User: A binder for this site must satisfy the backbone hydrogen-bonding groups of exposed strands while covering a mixture of oily and polar side chains. The target is germin-like protein subfamily 1 member 16, from vascular plants.

Target sequence: MVPCGANLPQTHPRASEMLTLISGGSLQFGFVDTQGQAFIDILHPGDVTIVPRGKLHFELNVGNEEANYISALNSQNPGVVTSSVSILTLPLRSVATAFNITQQAVKKLDSTIYASATGLKKTSKSGCVPGRDITVDF

Starting minibinder: MHLIIYLGNSEENAEILDIPDDPEKVVLPEGPIRKKDFKKYMGISYEEFLELLEKAAKNGKVEIVR

Structure prediction before any mutation:
């Protein structure tokens, strides 16, 4: 994963995930529990964390080096729901209502998301600067 | 690079990653296990753990993501 690259918010419906950073500076990760509480932290090389099965989670390389990391999933068929993409496949009226924004704003967001792949290179518009915000608190 | 290892339900893979089936029991209350504390928490060295993962990867399904 390149600096300021990301794994988009996603779930694995059928597996928990063990995550360990092998090399690179700092990998931000997080998950949201069923109560809506976020657990956000930074991995350094040799650190290990766990994402419980079905929880919304993400990774962002906030370091200034390429991140190399391993995921071990306790299923050969974990499944993947890319939550950010999946939300934007819903009817425009429903998405606009959920975020309290116009349908035009939803269309603009959707065109931006489909133009971006997993492991995104983001410009200054994202606010991510390699190696600057390497703590949970920013 | 992101290396993804899909552990099956075989006896061999179950020993490598002993995570409870109930996701509410999958808890690290102090957050990530830090490198310095790995052996104390896991009972093996980080290097031994990586060797187990590499063995599992050679015998199992693996995916590499950029």
């Amino acid at each position: 994963m390149v600096p300021c690259g990301a794994n988009l918010p996603q779930t694995h419906p059928r597996a928990s995930e063990m995550l360990t950073l092998i090399s690179g500076g700092s990998l931000q990760f997080g998950f949201v529990d069923t109560q809506g509480q976020a657990f956000i932290d930074i991995l350094h090389p040799g650190d290990v964390t766990i994402v419980p099965r079905g929880k919304l989670h993400f990774e962002l390389n906030v370091g200034n080096e390429e991140a190399n990391y391993i995921s071990a999933l306790n299923s050969q068929n974990p499944g993947v729901v890319t939550s950010s993409v999946s939300i934007l496949t819903l009817p425009l009226r429903s998405v606009a209502t959920a975020f309290n924004i116009t349908q035009q704003a939803v269309k603009k967001l959707d065109s931006t998301i489909y133009a971006s792949a997993t492991g995104l290179k983001k410009t200054s518009k994202s606010g991510c600067v390699p190696g600057r915000d390497i703590t949970v608190d920013f | 690079m992101h290396l993804i290892i899909y552990l099956g339900n075989s006896e061999e893979n179950a020993e490598i990653l002993d995570i409870p089936d109930d996701p509410e029991k999958v808890v690290l209350p102090e957050g990530p296990i830090r490198k310095k504390d790995f052996k104390k928490y896991m009972g093996i060295s980080y290097e031994e753990f990586l060797e187990l993962l590499e063995k599992a990867a050679k015998n199992g399904k693996v995916e590499i993501v950029r």

How do the two meet?

Model: The binder's first strand pairs with the target strand running from A67 to L73, a binder loop crosses target D41 to I50, and the binder's helices cover target M18 and I22. All structures and binding changes here are computed predictions, not measurements. Each round mutates the best design so far and is compared with it, and only a favored variant is carried forward.

User: What does I4M do in the binder's first strand?

Model: It is disfavored by the calculation. Isoleucine only grazes target S71 and L73. Methionine settles against L73, but binder L7 loses a backbone hydrogen bond to target Q76, and binder I19 leaves target S16. The branched isoleucine may hold the strand in better shape.

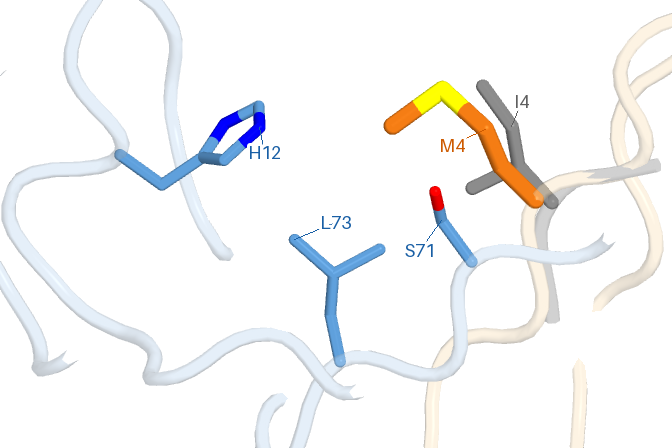
I4M beside target H12, S71 and L73, with the old side chain gray, the new one orange and target residues blue. These views use one predicted model apiece and draw its polar contacts as dashes; the description keeps to bonds found in a majority of the models.

User: And H2Q, on the same strand?

Model: The modelled interaction gets weaker. Histidine hydrogen-bonds to target N7, Y69 and S71, whereas glutamine finds no lasting partner here. The binder shifts, and its M1 loses backbone bonds to target A67, N68 and Y69.

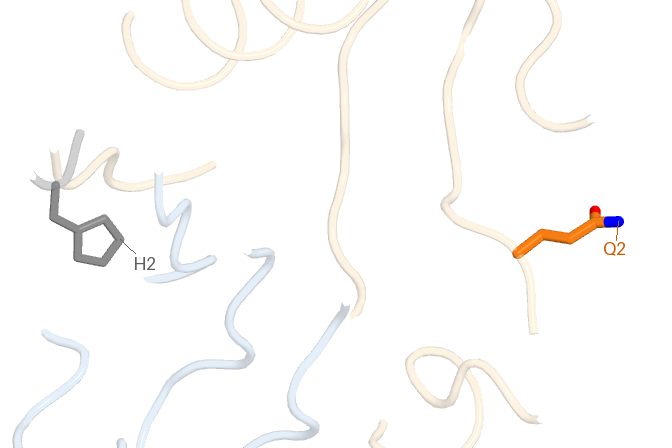
H2Q, with the old binder overlaid on the new pose and no target residue near enough to draw.

User: What about L17A, R34K and L53M together?

Model: The calculation disfavors them. Alanine gives up leucine's contacts with target M18 and A72, and methionine loses those with target M18 and I70. In the loop, lysine keeps arginine's salt bridge to target D47 but drops the links to target D41 and the I42 backbone. Any of these losses could matter.

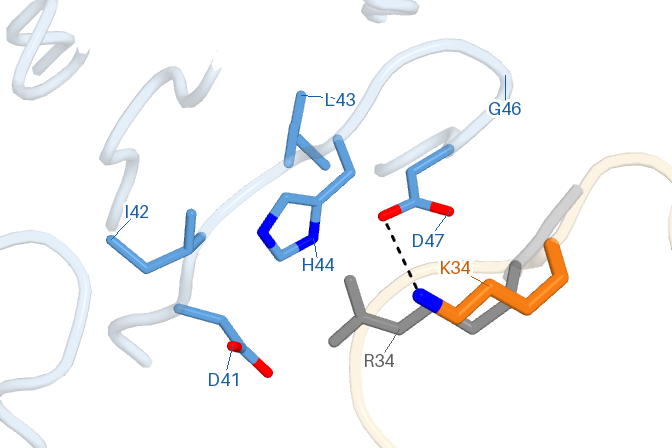
R34K near target D41, I42 and D47.

User: How does L3Y fare in the strand?

Model: The modelled interaction is essentially unchanged, so leucine stays. Both residues lie against target I70 and pair with target Y69 and S71 through the backbone, so the ring seems to add little.

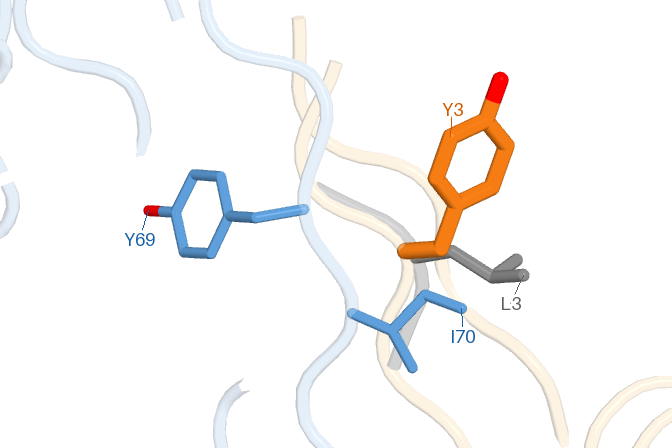
L3Y beside target Y69 and I70.

User: What about I4F?

Model: It is disfavored by the calculation. Phenylalanine replaces isoleucine's light touch with no lasting contact, and binder H2 loses its hydrogen bonds to target N7 and S71. The bulkier residue may disturb how the strand sits.

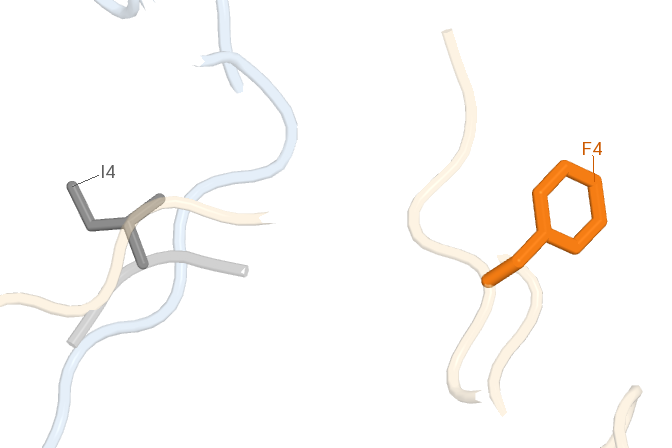
I4F, with the old binder overlaid on the new pose and no target residue within drawing range.

User: And E24A, in a binder loop?

Model: The modelled interaction weakens. Alanine cannot form glutamate's salt bridge with target K55, and binder L7 also loses backbone bonds to target S75 and Q76. The cost may therefore extend beyond the missing charge.

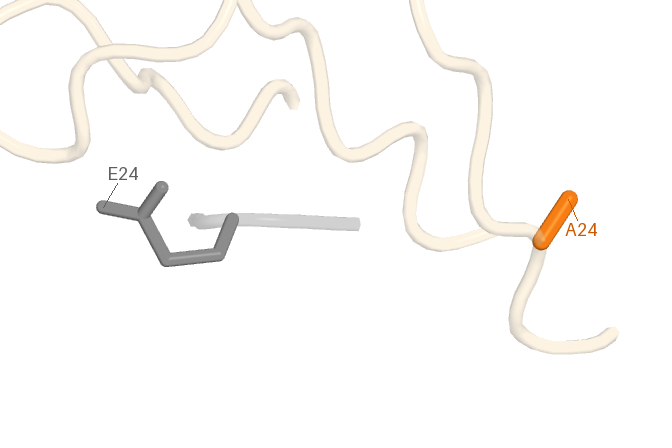
E24A, with the old binder overlaid on the new pose and no target residue close enough to show.

User: What happens with P20F, in the first helix?

Model: The calculation favors it, and it becomes the best design so far. Proline has no lasting target contact, while phenylalanine reaches target S16, E17, M18, I50 and N74. Covering the oily M18 and I50 with a ring plausibly outweighs the backbone bonds that binder L7 loses to target S75 and Q76.

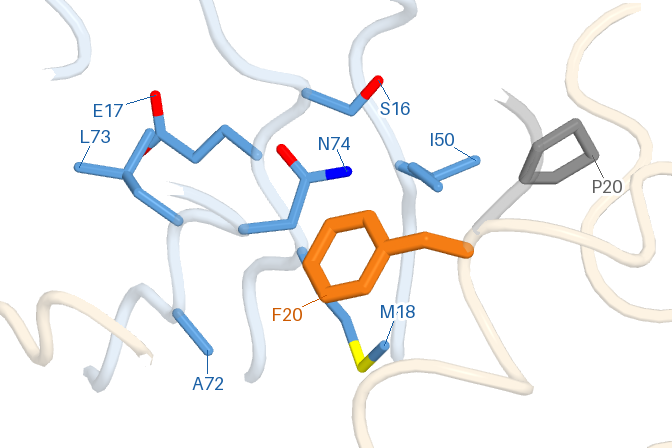
P20F among target S16, E17, M18, I50 and N74, with the old binder overlaid on the new pose.

User: With binder F20 in place, what does L7F do?

Model: The modelled interaction gets much weaker. Just past the strand, phenylalanine keeps leucine's contacts with target A72 and L73 and adds target N74 and S75. However, binder L17 leaves target N74, binder V26 leaves target I50, and binder K61 releases target Q76. The ring may be displacing its neighbors.

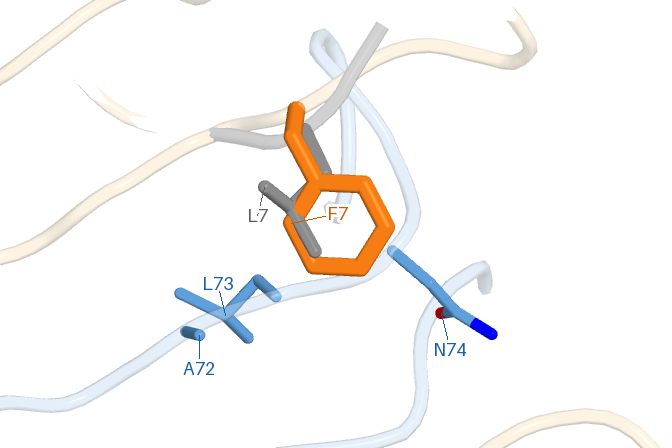
L7F beside target A72, L73 and N74.

User: How about K61R?

Model: The calculation is about neutral, and lysine stays. Either loop residue donates a hydrogen bond to the backbone of target Q76, as suits their similar chemistry.

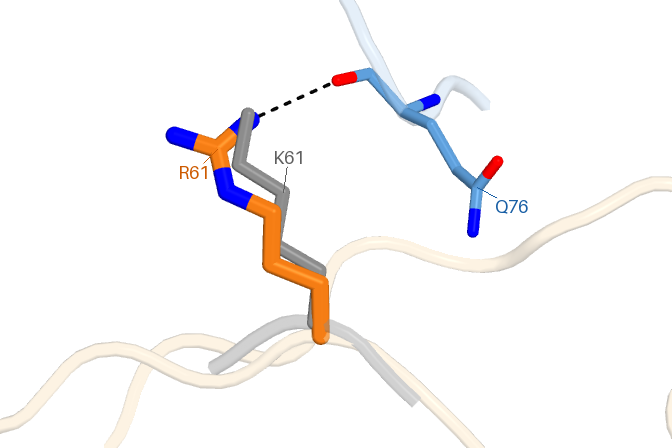
K61R beside target Q76.

User: What comes of I19T, L28F and K61E?

Model: They are strongly disfavored by the calculation. Phenylalanine keeps leucine's contact with target I50 and adds target F29 and F31. But threonine loses isoleucine's hold on target M18, and glutamate cannot donate lysine's hydrogen bond to target Q76. Their separate effects are unresolved.

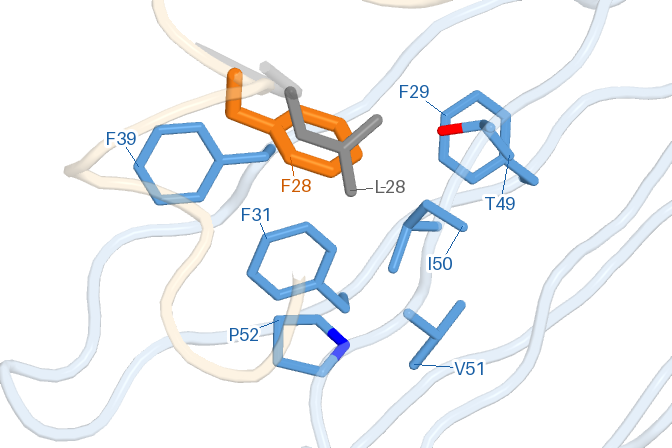
L28F near target F29, F31 and I50.

User: What does L3Y do now that the binder carries F20?

Model: This time the modelled interaction gets far weaker. Position 3 loses its backbone pairing with target Y69 and S71 and its contact with target I70, while binder L7 comes away from target A72 and L73. A mutation tolerated in one design can apparently unseat the strand in another.

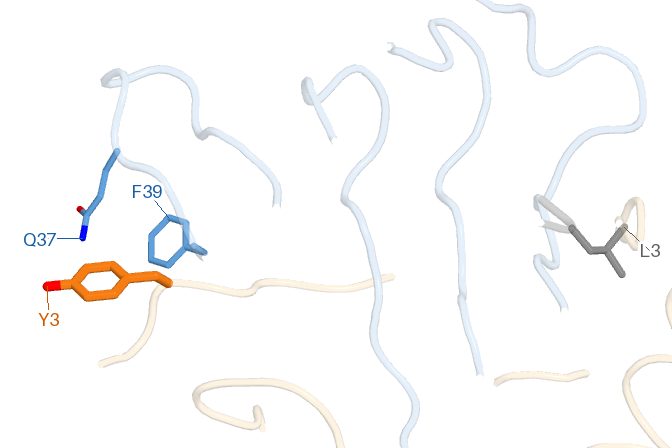
L3Y with target Q37 and F39, the old binder overlaid on the new pose.

User: And H2F?

Model: The calculation strongly disfavors it and cannot place the binder reliably. Phenylalanine lacks the polar atoms that histidine offers target N7, Y69 and S71, which is a plausible cause, though the new contacts are unknown.

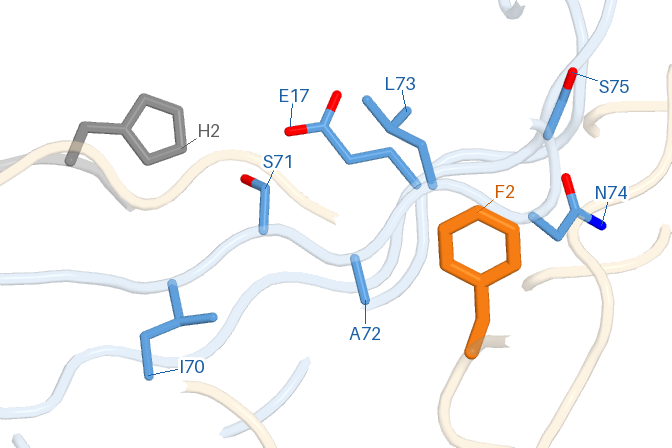
H2F overlaid on the earlier design's pose, near target E17, I70, S71 and L73.

User: What about H2K, F20P and K61R?

Model: The modelled interaction is much weaker. Lysine loses histidine's hydrogen bonds, proline only brushes target S16 and N74 where the ring sat, and arginine misses target Q76. The binder shifts and its M1 comes unpaired. K61R alone is neutral, so suspicion falls on the other two.

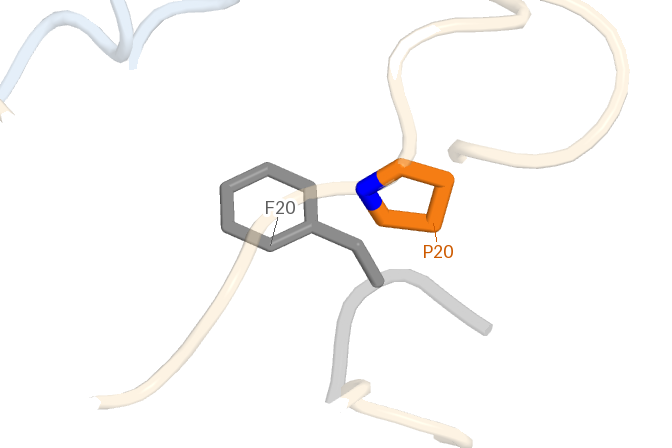
F20P, with the old binder overlaid on the new pose and no target residue near enough to draw.

User: How do H2Q, L3V and I44M fare?

Model: The modelled interaction gets stronger, and all three join F20 in the best design so far. Glutamine now makes histidine's hydrogen bonds to target N7, Y69 and S71. Valine gives up target I70 but keeps the backbone pairing, and binder I4 closes onto target S71 and L73. Loop position 44 has no lasting target contact before or after. Valine's preference for strands might help glutamine, which was disfavored alone in the starting design, but no single mutation can take the credit.

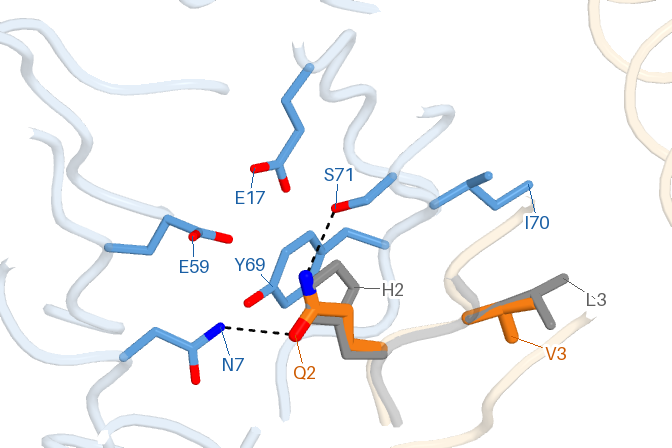
H2Q and L3V near target N7, Y69, I70 and S71.

User: From there, what about V3Y, L7F and M42L?

Model: The calculation disfavors the set. Tyrosine adds contact with target I70 and phenylalanine with target N74 and S75, while leucine loses methionine's faint touch on target V48. Binder I4, L17 and I33 each lose a contact, so the larger rings may gain at the expense of other positions.

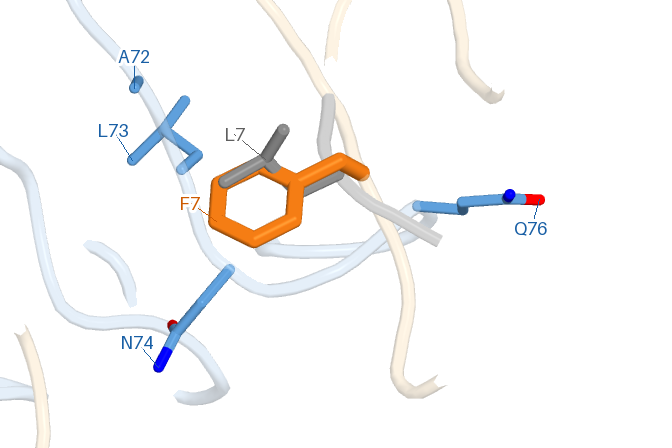
L7F near target A72, L73, N74 and Q76.

User: And V3Y and L7F with E30F?

Model: That combination is heavily disfavored by the calculation, and no dependable placement emerges. Binder V3 and L7 pair with the target backbone beforehand, while loop residue E30 has no lasting partner. Without new contacts to compare, the cause stays open.

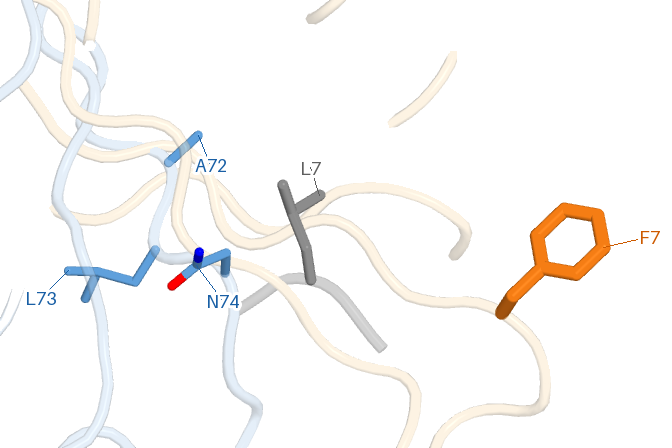
L7F overlaid on the earlier design's pose, beside target A72, L73 and N74.

User: What do I4T, L17F and L50F do?

Model: They make the modelled interaction far weaker. Threonine keeps target L73 but loses S71, and binder F50 adds target I70 to I22. Binder position 17 spreads from target N74 across S16, E17, M18, I50, A72 and L73, while binder F20 loses target S16, E17 and A72. The two rings may be competing for one patch.

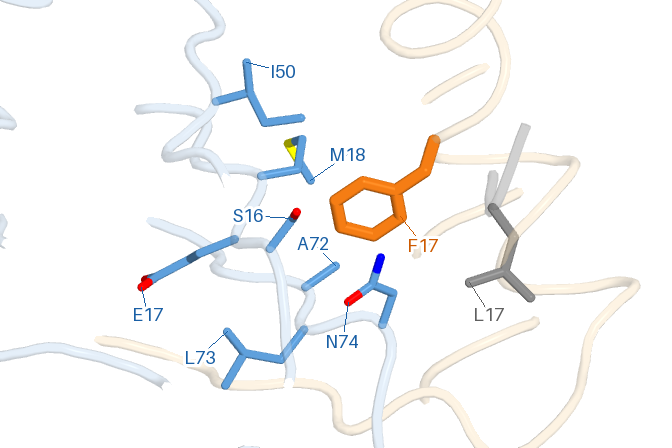
L17F among target S16, E17, M18, I50, A72 and N74.

User: What about I4E alone?

Model: It is disfavored by the calculation. Isoleucine's contacts with target S71 and L73 give way to a negative charge near target E17, which probably repels it.

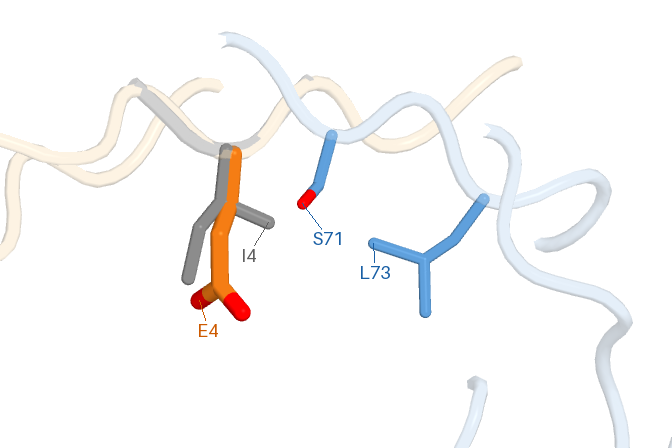
I4E beside target S71 and L73.

User: And L28M, R34L and L50K?

Model: The modelled interaction gets weaker. Methionine adds target F29 and F39 to the existing F31 contact, and lysine still rests on target I22. Leucine at 34 forfeits arginine's salt bridges to target D41 and D47 and its bond to the I42 backbone. That is a likely cost, though it is not isolated.

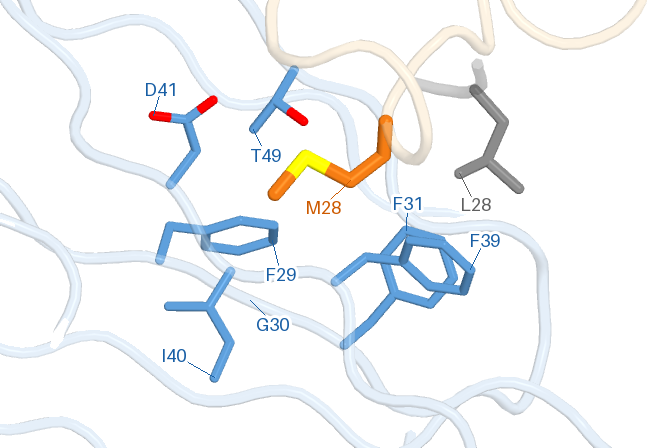
L28M near target F29, F31 and F39.

User: Which design comes out best overall?

Model: The one carrying H2Q, L3V, P20F and I44M. The calculation favors it by a wide margin over the start and predicts its interface with confidence.

Final sequence: MQVIIYLGNSEENAEILDIFDDPEKVVLPEGPIRKKDFKKYMGMSYEEFLELLEKAAKNGKVEIVR

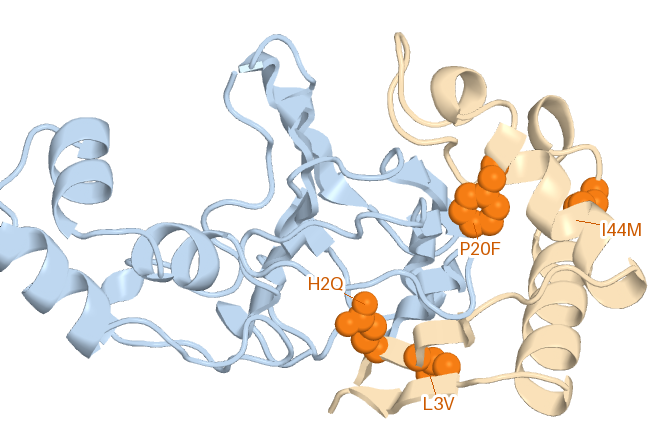
The final complex, with the target pale blue, the binder pale orange and side chains that differ from the start as orange spheres.

User: So what does this target want from a binder?

Model: The predictions favor a binder strand paired along target A67 to L73. Binder position 2 suits a side chain that can hydrogen-bond to target N7, Y69 and S71: histidine, or glutamine in the final design's setting. Nonaromatic, oily residues suit the nearby positions, with valine or leucine at 3, isoleucine at 4 and leucine at 7.

Beyond the strand, the clearest predicted gain is phenylalanine at binder position 20, covering target M18 and I50. The favored design also keeps binder R34 against target D41 and D47, and binder F49, L50 and L53 over target M18, I22 and I70, although the evidence for these comes only from contacts or combined mutations.

The predictions argue against phenylalanine at binder positions 2, 4 or 7, methionine or glutamate at 4, and tyrosine at 3 once F20 is present. They also suggest caution about removing binder E24 or adding a second ring at 17. Extra contacts at one position often come with losses elsewhere, so a larger side chain seems most useful where the target surface is still uncovered.